Fitting an antibody to a VOC family protein

A proline on one strand of the target, a VOC family protein from Actinomycetota, lay against three aromatic rings of the starting antibody Fv. All structures here were computed, and each effect on binding is a judgment from a model's assessment of the interface, not a measurement.

Target: MTVVVSGLHHVSIRVQDPDRARDFYEKTLGLPFIEIPVDRAYVAGWKGHPPEGKLLATQIGSTFLILAPPLEGTPDDDRFSERRIGVDHLAFGVDDPAVLEEVVSALEAASVPTAGIEIDPVLGKSYVAFRDPDNVQWEFYLAT

Starting Fv: VH: EVQLVESGGGLVQPGGSLRLSCAASGFTFGFSFMTWVRQAPGKGLEWVSVIYGEEYTYYADSVKGRFTISRHNSKNTLFLQMNSLRAEDTAVYYCARNDFFLQRSVWGQGTTVTVSS VL: DIQMTQSPSSLSASVGDRVTITCRASQSVAIFLNWYQQKPGKAPKLLIFAANTLQTGAPSRFSGSGSGTDFTLTISSLQPEDFATYYCQQYKSLKFGTFGQGTKLEIK

Co-folded model of the target and the binder:
Amino acid sequence: MTVVVSGLHHVSIRVQDPDRARDFYEKTLGLPFIEIPVDRAYVAGWKGHPPEGKLLATQIGSTFLILAPPLEGTPDDDRFSERRIGVDHLAFGVDDPAVLEEVVSALEAASVPTAGIEIDPVLGKSYVAFRDPDNVQWEFYLAT
Amino acid sequence: EVQLVESGGGLVQPGGSLRLSCAASGFTFGFSFMTWVRQAPGKGLEWVSVIYGEEYTYYADSVKGRFTISRHNSKNTLFLQMNSLRAEDTAVYYCARNDFFLQRSVWGQGTTVTVSS
Amino acid sequence: DIQMTQSPSSLSASVGDRVTITCRASQSVAIFLNWYQQKPGKAPKLLIFAANTLQTGAPSRFSGSGSGTDFTLTISSLQPEDFATYYCQQYKSLKFGTFGQGTKLEIK
Repeated sequence: MTVVVSGLHHVSIRVQDPDRARDFYEKTLGLPFIEIPVDRAYVAGWKGHPPEGKLLATQIGSTFLILAPPLEGTPDDDRFSERRIGVDHLAFGVDDPAVLEEVVSALEAASVPTAGIEIDPVLGKSYVAFRDPDNVQWEFYLAT
Repeated sequence: EVQLVESGGGLVQPGGSLRLSCAASGFTFGFSFMTWVRQAPGKGLEWVSVIYGEEYTYYADSVKGRFTISRHNSKNTLFLQMNSLRAEDTAVYYCARNDFFLQRSVWGQGTTVTVSS
Repeated sequence: DIQMTQSPSSLSASVGDRVTITCRASQSVAIFLNWYQQKPGKAPKLLIFAANTLQTGAPSRFSGSGSGTDFTLTISSLQPEDFATYYCQQYKSLKFGTFGQGTKLEIK
């Protein structure tokens, strides 16, 4: 049996501070978000979710990126680490190489560490790597 | 599989009241933004009201204080209570689910409300 | 609170024509804009969401562009079944999804 999917529908990232995360993704990266209020009935079946709050979401083509508040009991100083078994990094695909130059300029202007434009030695494609405020590893990766 | 069916429209005098119903099937009702949208004869679409869960209700200024949106989750039914009706409330009223996360919208066929002496 | 203005209010075109309809928001809605098609006596159907993403099952001759305050719906080669009224709707606030006034497309 082969399962046919229409794509990756969404990725949800836990962030310590949704407003801080929104500032980074919107102001530095230019990704606009909308607020989705979390109804009490909606969260009643989810352990560890805040009883009230909001999700932040943006669309990236047919895929959503969701920023969610921490689960109950999350340590205040917890951050992403690729040393834990699970996700290593995420990447935005871009078709226009000029976007990579714009991203580097925006990251530098915001004092976000980056090595600039790098080359993937396996595929020969250009990319820009960086971390969000919760240390999540991201790339902008040339898809063409 | 997903269906919305409106009912409760009819002829009513100015100042009167009417209650619209929208029966939903094929989805989990309590997790959707449920919306009433109306369309006066020969006119465009006008957003009227929205409910999310039991606590988040919002209204267009033209109906605020006169209309009340509500829902009965166990019966998968959305309601619009319309009081103090005016001639300008005459329209086809659509029940809709505009689902940001499912990237689709589902609309009923509409129910006609006529406010006339 | 966000007002949506469509242009033109109506237009006539022939089968095979390229048709362009515009929508302007009174303040930025970023990419959060839908396009709907409504045929007489029917409920609206979603064609495009997120300004430029074609709804599953919608014909590929429909496309959307724009961001911020200015948006465009394009039909690359008009077909007889495209006779309808087209609406834009902003959803920057999921609570207050206002519509443009509509553009009636008539086929000559």

That proline was P37. Numbering runs sequentially along each chain; antibody residues are marked heavy or light, and unmarked residues are the target's.

Trial 1 changed heavy F to L at position 31 and light A to N at position 50, and predicted binding fell sharply. Heavy F31 in CDR-H1 had no consistent partner, while light A50 in CDR-L2 rested against Q59. The variant could not be placed reliably, leaving the cause unclear.

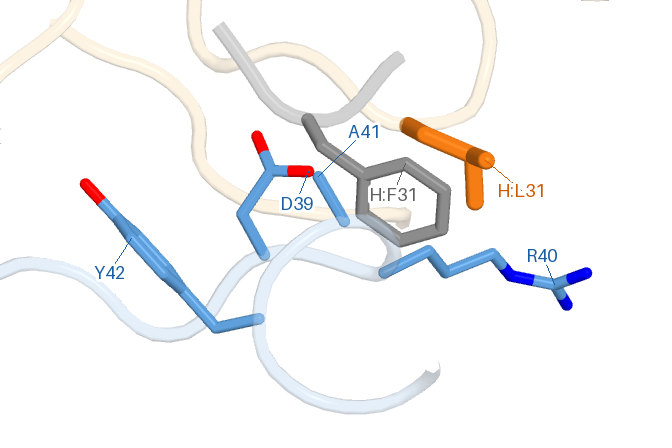
Heavy F to L at position 31 near D39 and Y42, with the old side chain gray, the new orange and target residues blue. These views use one predicted model apiece and draw its polar contacts as dashes; the text goes by what most predictions agree on, which may be fewer bonds.

Trial 2, heavy F to Y at position 101 with light Y to L at position 91, made the modelled interaction much weaker. Heavy F101 in CDR-H3 had lain against I36, A57 and I66, its backbone hydrogen-bonded to H9; light Y91 in CDR-L3 had bonded to Q59. No dependable pose emerged. A hydroxyl may suit that greasy patch poorly, and leucine cannot make tyrosine's bond.

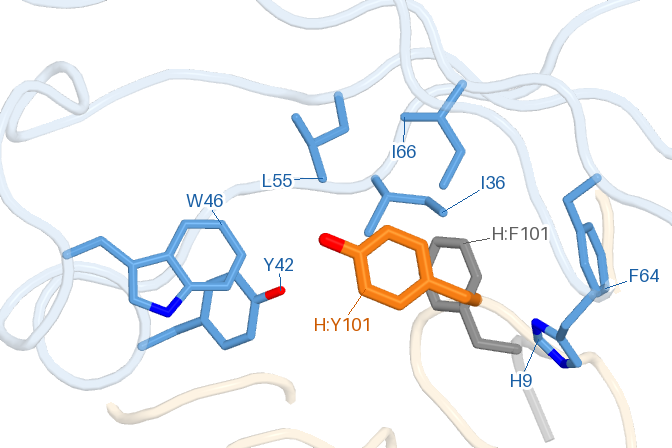
Heavy F to Y at position 101, with H9, I36 and I66.

Trial 3 combined heavy F to Y at position 33, heavy Q to R at position 103 and light K to R at position 92, and predicted binding improved greatly. Light K92 had only grazed I34; arginine formed a salt bridge with E26, despite the like-charged R22 nearby. Heavy R103 kept glutamine's contacts with F64 and the S62 backbone, while heavy position 33 lost its contact with P37. Elsewhere, heavy F31 met L55 and light T53 bonded to Q59. The salt bridge was a plausible contributor, though not isolated. This became the current lead.

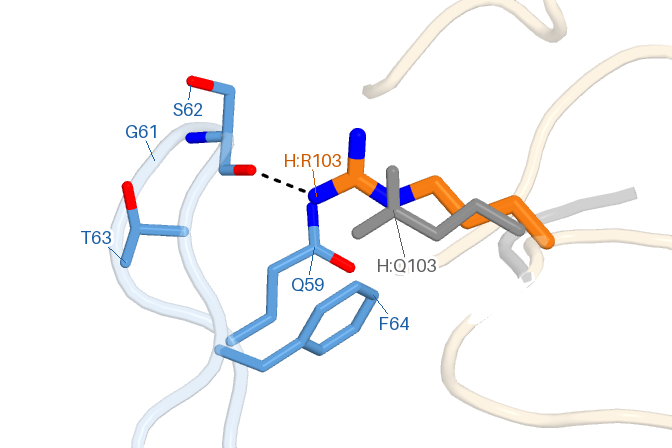
Heavy Q to R at position 103, with Q59, S62 and F64.

In trial 4, the modelled interaction weakened greatly with heavy F to L at position 31, heavy Y to M at position 52 and light F to L at position 32. These rings had covered V38 and L55, P37, and P32 through I34, respectively. The complex became uncertain, perhaps because aliphatic chains could not reproduce their broad faces.

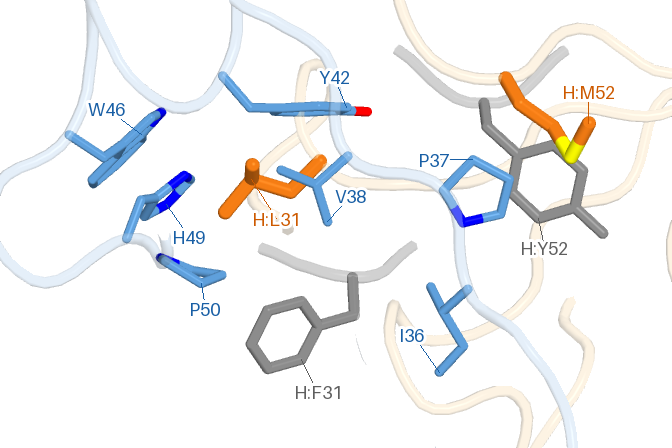
Heavy F to L at position 31 and Y to M at position 52, with P37, V38 and W46.

Trial 5 made heavy G to T at position 30, heavy F to M at position 101 and light Y to N at position 91; predicted binding was far lower. The glycine had skimmed Y42, heavy F101 had filled its patch, now including F64, and light Y91 had leaned on I34. Without a credible pose, lost aromatic packing was only a possible explanation.

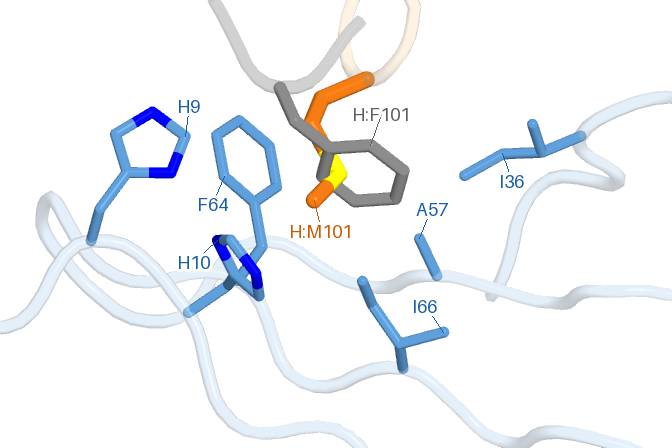
Heavy F to M at position 101, with I36, F64 and I66.

Trial 6 brought heavy E to K at position 55 and light I to F at position 31, and the modelled interaction grew stronger. Heavy E55 in CDR-H2 had faced the acidic D39 and E52. Lysine kept the backbone bond to D39 and turned likely repulsion into a salt bridge with E52. Light F31 settled against P32 and Q59, which isoleucine had hardly reached, although light T53 lost its bond to Q59. Either replacement could have helped, and both entered the current lead.

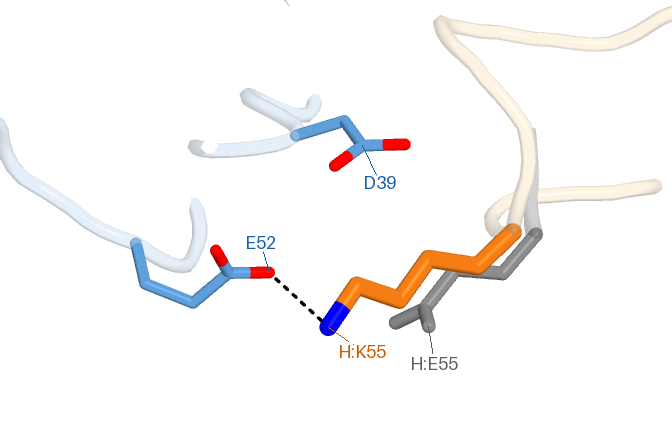
Heavy E to K at position 55, with D39 and E52.

Heavy Y to D at position 56 and heavy R to M at position 103 reduced predicted binding in trial 7. The tyrosine had spanned P37 through D39 and bonded to E52; aspartate, short and negative beside acidic residues, held nothing consistently. Methionine retained F64 but lost arginine's bonds to Q59 and S62. Heavy E54 and K55 also lost their bonds to the target.

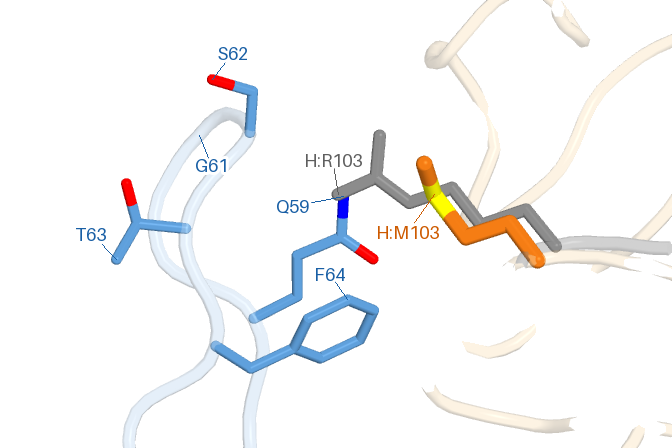
Heavy R to M at position 103, with Q59, S62 and F64.

Trial 8 paired heavy F to I at position 101 with light F to N at position 32, leaving a much weaker modelled interaction. One ring had covered I36, A57, F64 and I66, the other P32 through I34. Their replacements found no trustworthy placement, plausibly through losing nonpolar surface in two places.

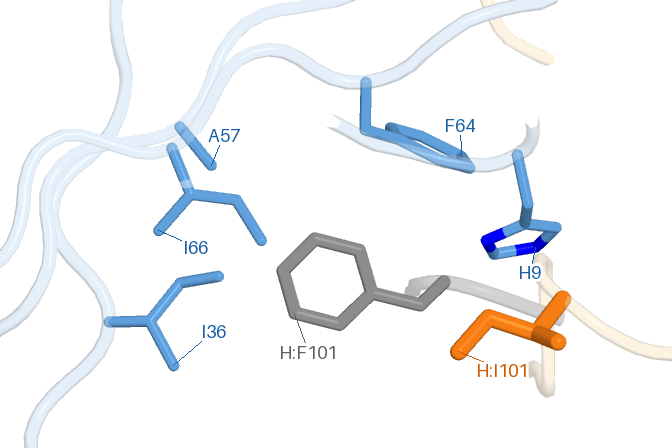
Heavy F to I at position 101, with I36, A57 and F64.

With light A to V at position 30 and light Y to Q at position 91, trial 9 saw predicted binding drop steeply. The alanine had sat against P32, where valine might crowd. The tyrosine by then only brushed I34, so its contacts explained little, and the variant's pose was unresolved.

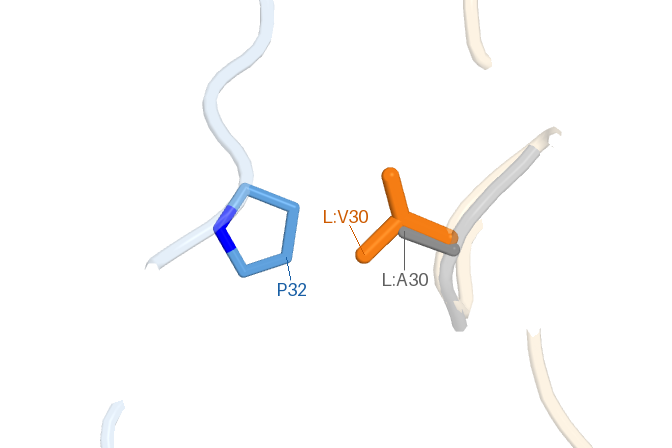
Light A to V at position 30, with P32.

Trial 10 introduced heavy Y to P at position 58 and light Y to H at position 91, greatly weakening the modelled interaction. The tyrosines had touched P37 and, faintly, I34; no reliable arrangement remained. Proline may have distorted CDR-H2, and light Y91 may have supported neighbouring loops.

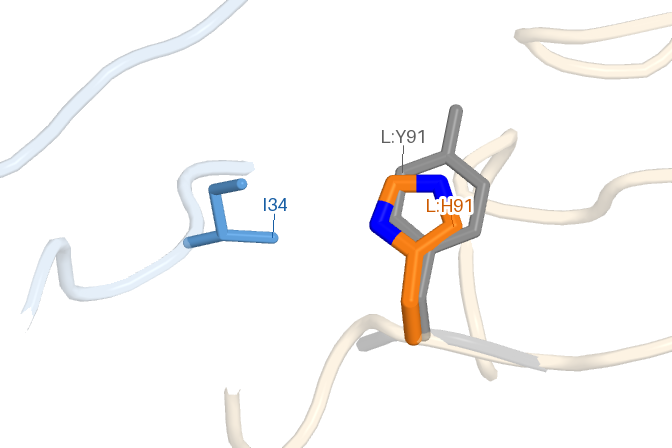
Light Y to H at position 91, with I34.

In trial 11, heavy G to N at position 53 and heavy R to M at position 103 lowered predicted binding. Asparagine pressed against D39, which glycine had scarcely met, but heavy E54, K55 and Y56 lost contacts there. Methionine again kept F64 while giving up hydrogen bonds its side chain cannot donate.

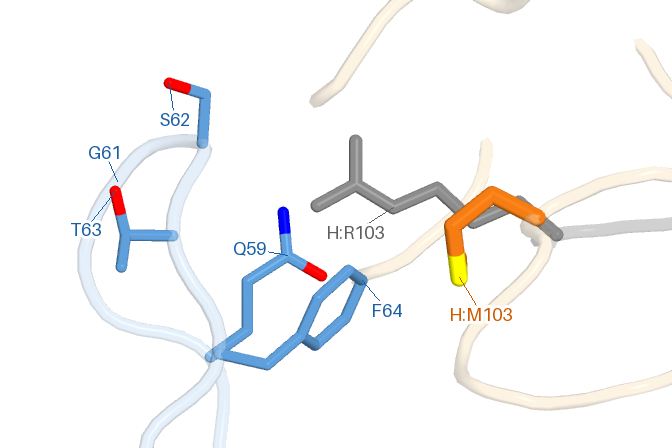
Heavy R to M at position 103, with Q59, S62 and F64.

Trial 12 changed heavy Y to F at position 52 and light F to S at position 49, and predicted binding improved. Both rings at heavy 52 lay on P37, suggesting the hydroxyl was dispensable. Light 49, in the framework, had no persistent contact before or after. The contacts did not explain the gain, but this became the current lead.

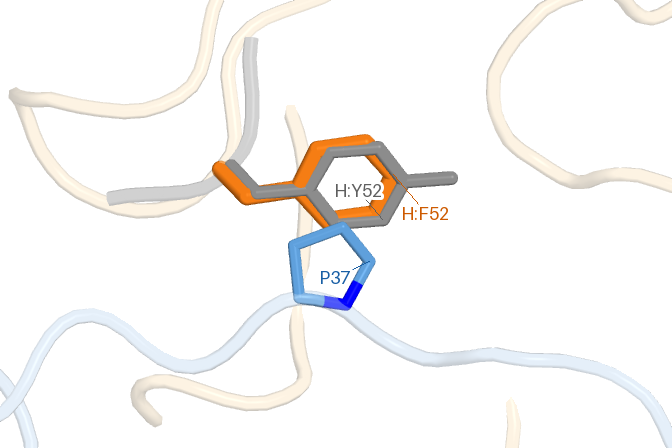
Heavy Y to F at position 52, with P37.

After heavy G to I at position 53 and heavy F to W at position 100 in trial 13, the modelled interaction was far weaker. The glycine had lain just beside D39 and Y42, and the phenylalanine against I34, I36 and F64. The pose became doubtful; either larger side chain might have been crowded.

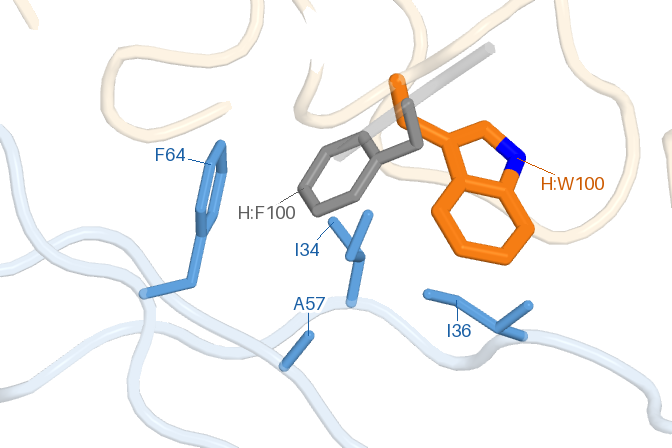
Heavy F to W at position 100, with I34, I36 and F64.

Trial 14 took heavy G to I at position 30, light A to F at position 30 and light F to A at position 32, and predicted binding plunged. The glycine had grazed Y42 and V43, while both light residues met P32. No convincing complex formed, possibly because bulk arrived in tight places while the ring covering F33 and I34 disappeared.

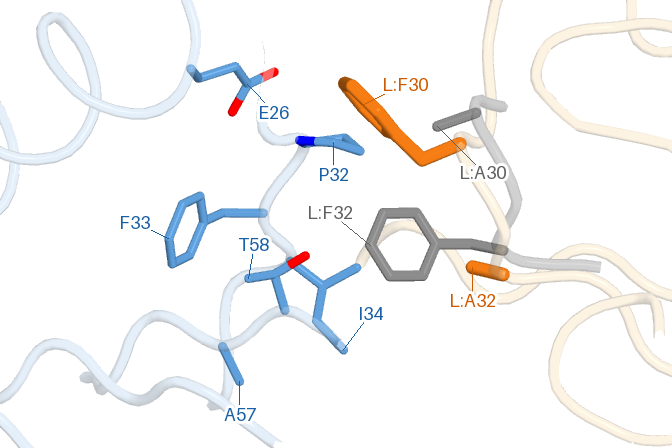
Light F to A at position 32 and A to F at position 30, with P32, F33 and I34.

Trial 15, heavy G to N at position 53 with light F to A at position 96, weakened the modelled interaction. Unlike glycine, asparagine bonded to the V38 and D39 backbone, and light T53 regained Q59. However, heavy E54 lost D39 and Y42, and heavy F31 lost W46. Light 96 had no regular partner either way. As in trial 11, asparagine may have unsettled its own loop.

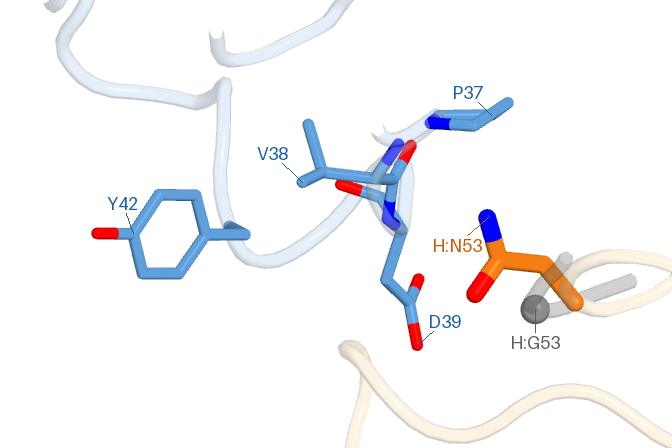
Heavy G to N at position 53, with V38, D39 and Y42.

The best design came from trial 12 and carried the replacements of trials 3, 6 and 12. Its interface was confidently modelled, and its predicted binding far exceeded the start's.

Final Fv: VH: EVQLVESGGGLVQPGGSLRLSCAASGFTFGFSYMTWVRQAPGKGLEWVSVIFGEKYTYYADSVKGRFTISRHNSKNTLFLQMNSLRAEDTAVYYCARNDFFLRRSVWGQGTTVTVSS VL: DIQMTQSPSSLSASVGDRVTITCRASQSVAFFLNWYQQKPGKAPKLLISAANTLQTGAPSRFSGSGSGTDFTLTISSLQPEDFATYYCQQYRSLKFGTFGQGTKLEIK

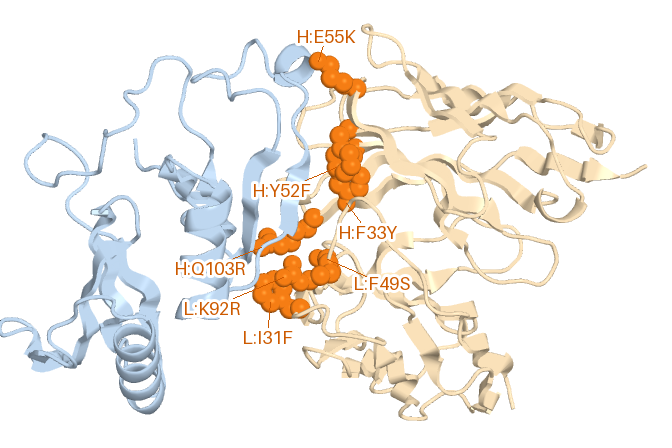
The final complex, with the target pale blue, the antibody pale orange and side chains differing from the start as orange spheres.

The predictions favor an aromatic cover for this target's nonpolar strands: phenylalanines at heavy 100 and 101 over I34, I36, F64 and I66, light F31 and F32 around P32, heavy F52 and Y56 on P37, and heavy F31 against V38, W46 and L55. Around it they favor positive side chains facing acids, with heavy K55 at E52, light R92 at E26 and light K95 at E35, plus a hydrogen-bond donor at heavy 103 for the S62 backbone. They disfavor acids at heavy 55 or 56, enlarging heavy G30, heavy G53 or light A30, and replacing heavy F101 or light Y91, although every one of these preferences came from replacements made in combination.